Biochemist: The target is a DUF6471 domain-containing protein from Chitinibacteraceae.

Target sequence: MEEPQESVNNEKKKQRQIAEDWEQHAKRILKAELVLSGMTYQVLANKLADMGIKDSPTAIANRISRGKFSFAFFLQCMAAMEVAEIQLKENRLSGPYSALSGLR

Starting nanobody, numbered sequentially: QVQLVESGGGLVQAGGSLRLSCAASGITGILANMAWYRQDPGKQRALVARIFYRGRTDYDDSVKGRFTISRDNAKNTVHLQMNSLKPEDTAVYYCNAIRALSSPDYWGQGTQVTVSS

Folding the sequences together gives this model.
Amino acid sequence: MEEPQESVNNEKKKQRQIAEDWEQHAKRILKAELVLSGMTYQVLANKLADMGIKDSPTAIANRISRGKFSFAFFLQCMAAMEVAEIQLKENRLSGPYSALSGLR
Amino acid sequence: QVQLVESGGGLVQAGGSLRLSCAASGITGILANMAWYRQDPGKQRALVARIFYRGRTDYDDSVKGRFTISRDNAKNTVHLQMNSLKPEDTAVYYCNAIRALSSPDYWGQGTQVTVSS
């Protein structure tokens, strides 16, 4: 018979893993757009600064790497890169996203 | 396997124009950037122009204002419009493409451009 506390701990592990998986998806989408746009974190930081959004390249890189950035931040990055639309279904971008695993 | 096929090279008089084209086939994803390089005899290939998937471009200083790189993302083609050609533009021009930052480069076989004075 499984103890109630062990069952609660197993559910917490599952929910944390699900969240981490979605954070990785968010990270990969934003990093893919950087690669497709030819952006370094320095160039992105400069473009964001031109929009009145002041963050260091290191802070931007860390924020993107965590995958927990806000949708507002995502929109700021899209505007800085002049990206008008993205495709969320991986079947249109599947090869490049899987090949971007080395981008840190 | 990705293949790059260049076309549009040839002989032209100084001040003239050429349009180089490169078609990529065998693609299983997005080409993150495409580029044109030139090679002089006995020298390493040198970047002439590069274009990223989202349209950002880089040019060698010697060709700025004379050459224009463009790409068609749906067809995986890249073009180099070469205007105001000079004899020093004479070289073999190579198409280059990269699927992702960690992928190896793909290269075409090259096309000769000869500019007579």

Structural biologist: Every structure and effect on binding here is computed rather than measured.

Biochemist: The first nanobody mutant has I to Y at position 30, F to S at 52 and Y to L at 53. What happens?

Structural biologist: A large predicted loss, with no reliable pose. In the starting design, our reference, I30 packs against target L36, L93 and P96, F52 against S37 and G38, and Y53 against L36. Reshaping all three probably spoils that fit.

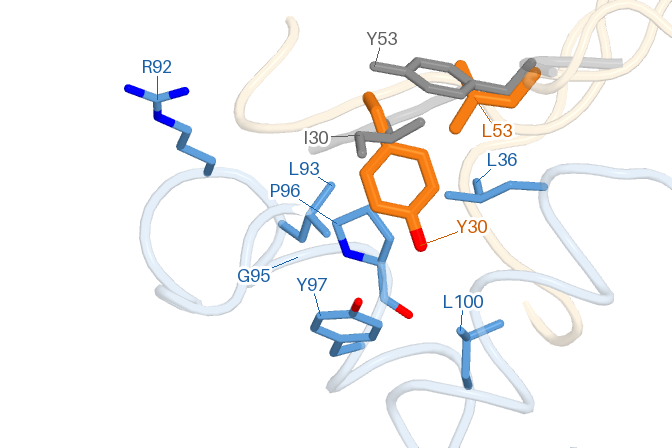
Substitutions I to Y at 30 and Y to L at 53, overlaid on the earlier pose near target L36 and P96, with old side chains gray, new ones orange and target residues blue. In every panel, a dashed line is a polar contact in that particular model; the text counts only contacts that most of the models share.

Biochemist: And I to R at position 30, with L to Q at 101?

Structural biologist: Predicted affinity increases, making this the reference. In a shifted pose, R30 keeps target L36, hydrogen-bonds to Q87 and forms a salt bridge with E90, while Q101 only grazes E90. Binder R54 gains a hydrogen bond to target E85's backbone. Arginine's long stem and charged tip plausibly suit this partly greasy, partly acidic patch.

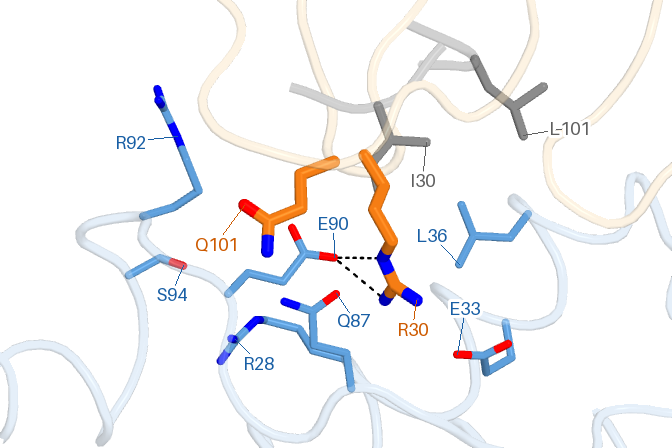
I to R at 30 and L to Q at 101, with target L36, Q87 and E90.

Biochemist: What about Y to M at position 53 and R to Y at 54?

Structural biologist: The modelled interface deteriorates sharply, leaving no credible placement. In the reference, both residues make backbone-to-backbone hydrogen bonds with target L36, and R54 forms a salt bridge with E33, which uncharged tyrosine cannot replace.

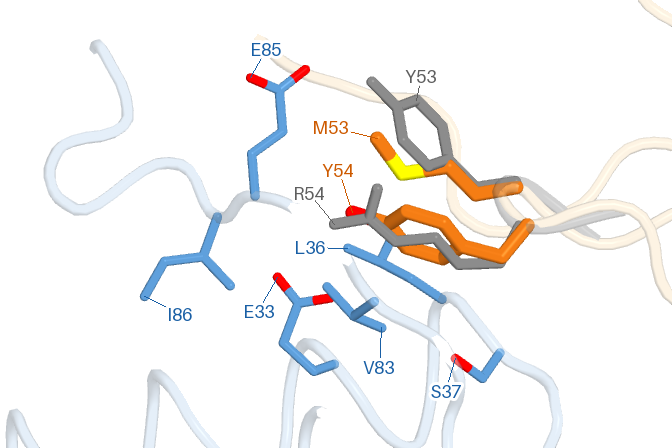
Y to M at 53 and R to Y at 54, overlaid on the earlier pose near target E33 and L36.

Biochemist: Take A to F at position 32, Y to I at 53 and R to L at 56.

Structural biologist: That is predicted to be strongly deleterious, with no dependable pose. Binder A32 skims target V35 and L36, so phenylalanine may crowd them. Leucine also lacks the polar tip of R56, which hydrogen-bonds to target G38's backbone.

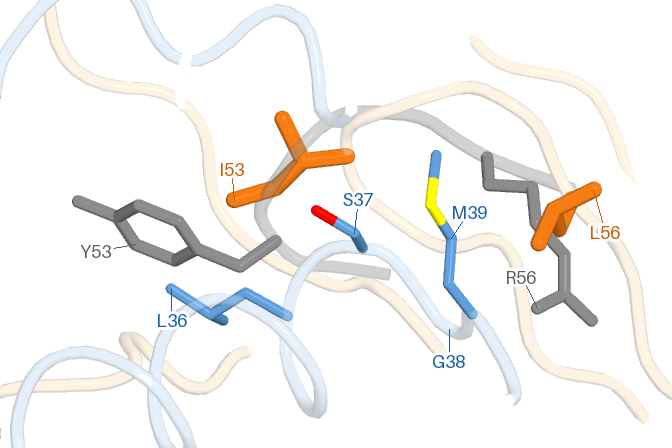
Y to I at 53 and R to L at 56, with target L36 and G38.

Biochemist: How about R to H at position 30 and R to K at 99?

Structural biologist: Predicted affinity decreases. The pose moves, and H30 merely brushes target L36, losing Q87 and E90, perhaps because histidine is shorter and mostly uncharged. Neither residue at 99 makes lasting contact.

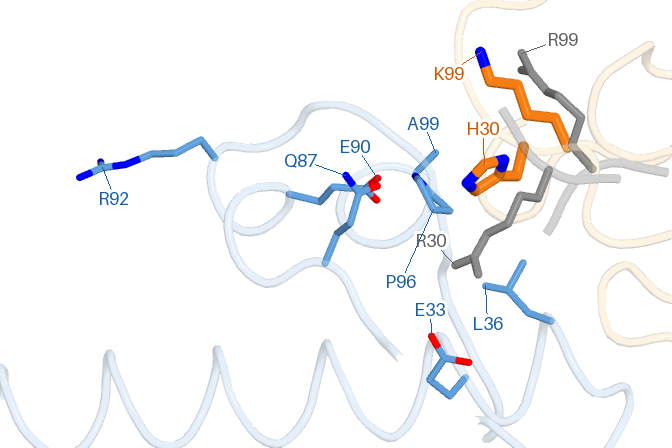
R to H at 30 and R to K at 99, with target L36, Q87 and E90.

Biochemist: What of R to N at position 56, A to L at 100 and S to D at 102?

Structural biologist: The modelled interface improves, and all three carry forward. Where alanine hardly reached, L100 packs against target A32, V35, L36 and E90, probably burying more hydrophobic helix surface. N56 hydrogen-bonds to the backbone of target S37 instead of G38. D102 makes no stable contact, and R30 loses its packing on target L36.

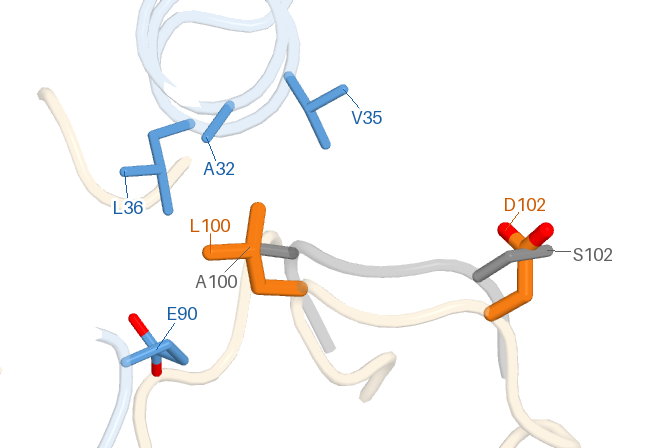
A to L at 100 and S to D at 102, with target A32, V35 and L36.

Biochemist: And R to Y at position 30, F to M at 52 and L to P at 100?

Structural biologist: A steep predicted loss, without a trustworthy pose. The salt bridge to target E90 becomes impossible, and proline may both bend CDR3 and forfeit leucine's packing.

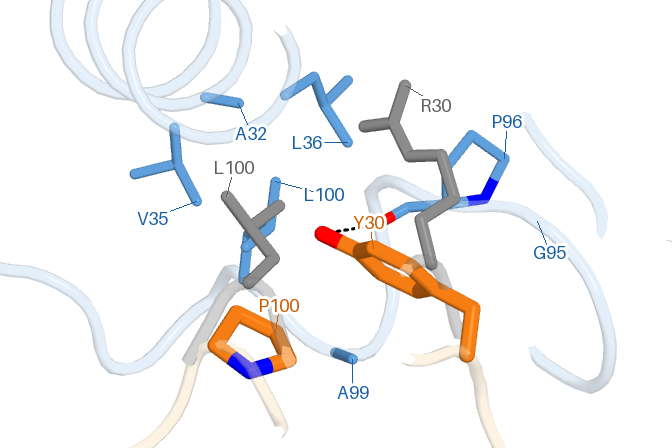
R to Y at 30 and L to P at 100, with target V35, L36 and P96.

Biochemist: Consider R to I at position 30, R to Y at 54 and S to G at 103.

Structural biologist: Predicted affinity decreases greatly. In a shifted pose, I30 just grazes target L36, while Y54 keeps its packing but only hydrogen-bonds to E33. G103 brushes target S98, and CDR3 gains contacts from P96 to S98. Losing the salt bridges to target E33 and E90 may outweigh those gains.

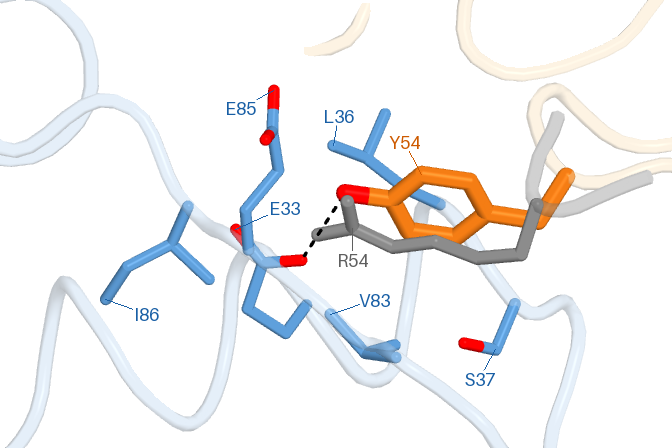
R to Y at 54, with target E33, L36 and V83.

Biochemist: What about R to K at position 30, Y to P at 53 and Q to N at 101?

Structural biologist: This is predicted to be highly deleterious, and no pose is convincing. Lysine keeps the charge, and Q101 hardly touches the target, so I suspect proline distorts the backbone that meets target L36.

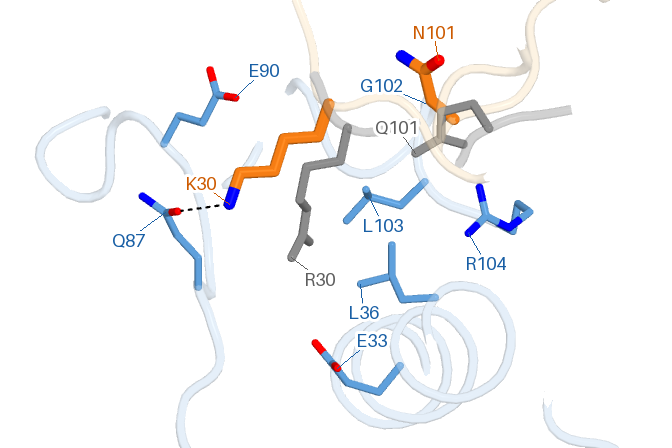
R to K at 30 and Q to N at 101, with target Q87 and E90.

Biochemist: And G to W at position 29, F to K at 52 and Y to F at 53?

Structural biologist: The modelled interface deteriorates badly, with no reliable arrangement. G29 skims target E90 and R92, where tryptophan may not fit, and lysine removes the ring lying against target S37 and G38.

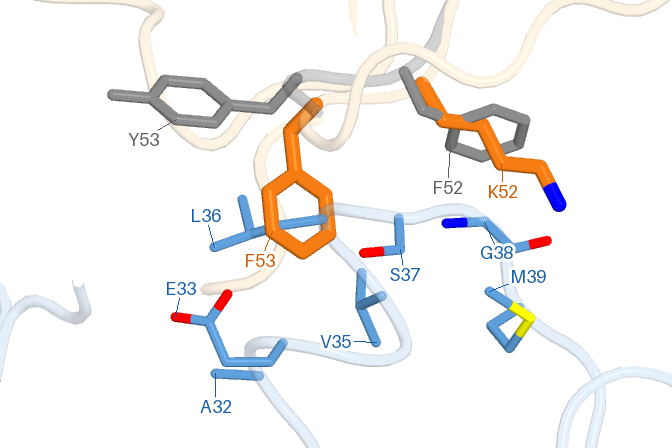
F to K at 52 and Y to F at 53, overlaid on the earlier pose near target L36, S37 and G38.

Biochemist: How do F to Y at position 52 and N to L at 56 fare?

Structural biologist: They give a predicted loss. The pose shifts, but Y52 packs on target S37 and G38 as phenylalanine does. L56 loses the hydrogen bond to S37's backbone, the likelier cause.

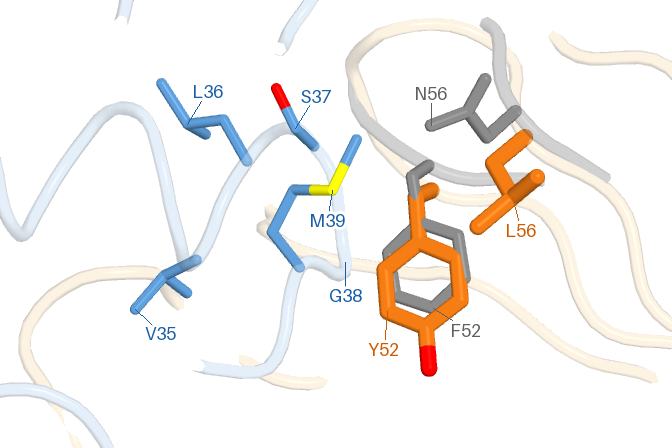
F to Y at 52 and N to L at 56, with target S37 and G38.

Biochemist: Then N to S at position 56 with L to A at 100?

Structural biologist: Predicted affinity decreases sharply. The pose shifts and R30 regains target L36. S56 keeps the hydrogen bond to target S37, but A100 has no lasting contact, suggesting that leucine's bulk matters.

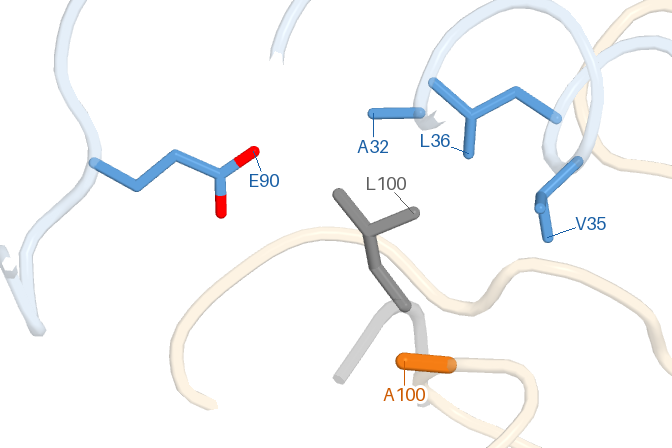
L to A at 100, with target A32, V35 and L36.

Biochemist: And Y to L at position 53 with N to S at 56?

Structural biologist: A large predicted loss, with no credible pose. Since serine can preserve the bond to target S37, suspicion falls on removing Y53's ring from target L36.

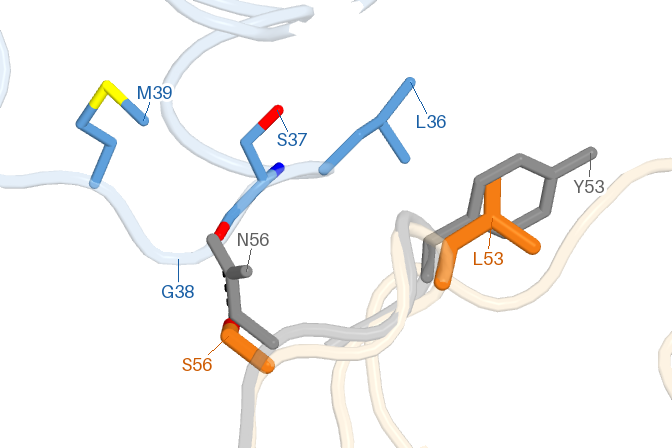
Y to L at 53 and N to S at 56, with target L36 and S37.

Biochemist: What about G to A at position 29, R to E at 30 and L to S at 100?

Structural biologist: The modelled interface deteriorates severely, and placement is uncertain. Glutamate would probably repel target E90, and small, polar serine cannot reproduce leucine's packing.

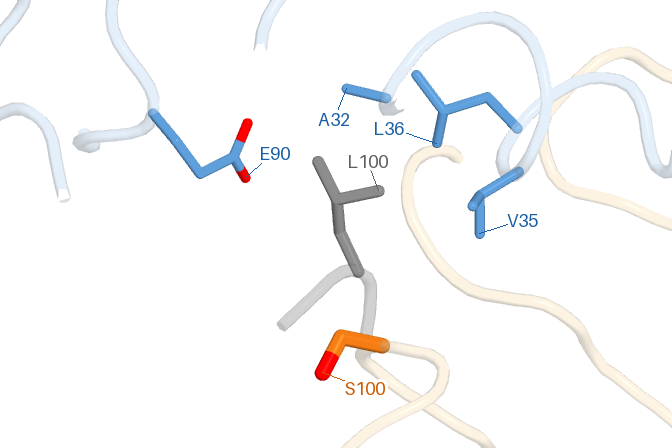
L to S at 100, overlaid on the earlier pose near target V35 and L36.

Biochemist: And N to P at position 56 with L to S at 100?

Structural biologist: The pair is predicted to be very deleterious, without a dependable pose. Proline has no donor for target S37's backbone, and serine likely leaves target V35 and L36 less covered.

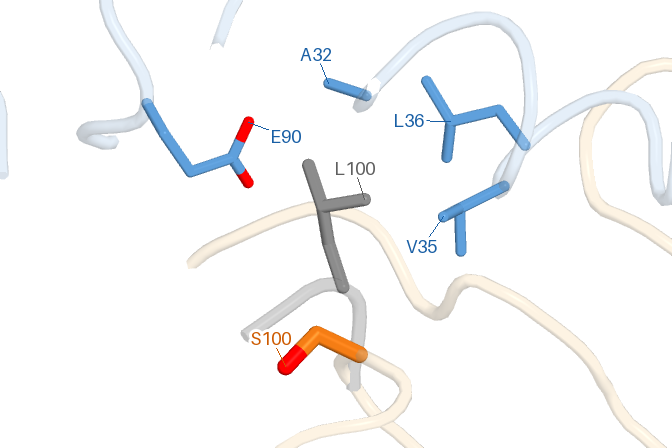
L to S at 100, overlaid on the earlier pose near target A32, V35 and L36.

Biochemist: What about F to Y at position 52 with D to N at 102?

Structural biologist: That is predicted to be beneficial and becomes the reference. Y52 retains target S37 and G38. In a shifted pose, N102 packs on target P96 and S98 and bonds backbone-to-backbone with P96. Binder R99 and L100 gain backbone hydrogen bonds with target S98, and L100 packs on Y97. Removing the charge may let CDR3 settle there, though neither substitution appears alone.

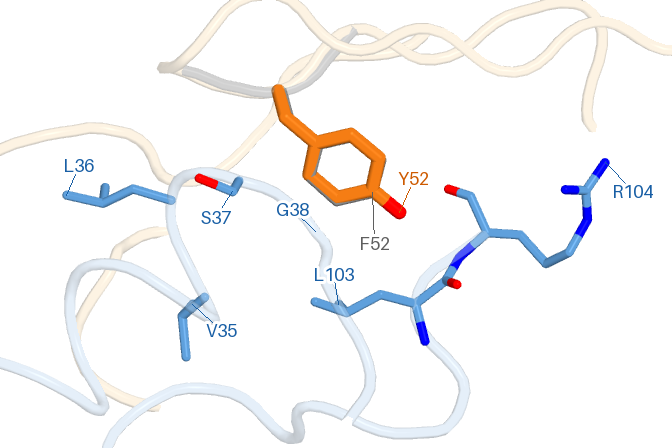
F to Y at 52, with the old binder overlaid on the new pose near target S37 and G38.

Biochemist: Which design is best overall?

Structural biologist: That last mutant, a large predicted gain over the start, with a moderately confident interface: QVQLVESGGGLVQAGGSLRLSCAASGITGRLANMAWYRQDPGKQRALVARIYYRGNTDYDDSVKGRFTISRDNAKNTVHLQMNSLKPEDTAVYYCNAIRLQNSPDYWGQGTQVTVSS

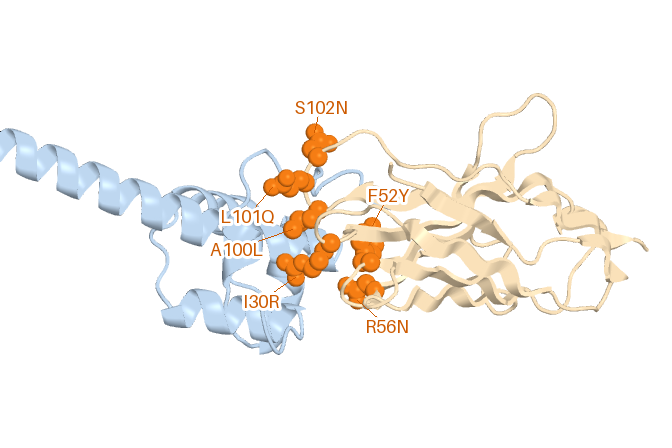
The final complex, with target pale blue, binder pale orange and side chains differing from the start as orange spheres.

Biochemist: So what does this target want?

Structural biologist: The predictions favor surrounding target L36 with binder Y53, a bulky hydrophobic L100, and arginines at 30 and 54 that pair with target E90 and E33. They also favor an aromatic ring at 52 against target S37 and G38, a hydrogen-bond donor at 56, and neutral asparagine at 102 beside the target's P96 to S98 loop.

They disfavor removing either arginine's charge, shrinking L100, leucine at 56 and prolines in these contact loops. Every mutant replacing Y53 also fares much worse. Because substitutions always come in groups, each individual preference remains an inference.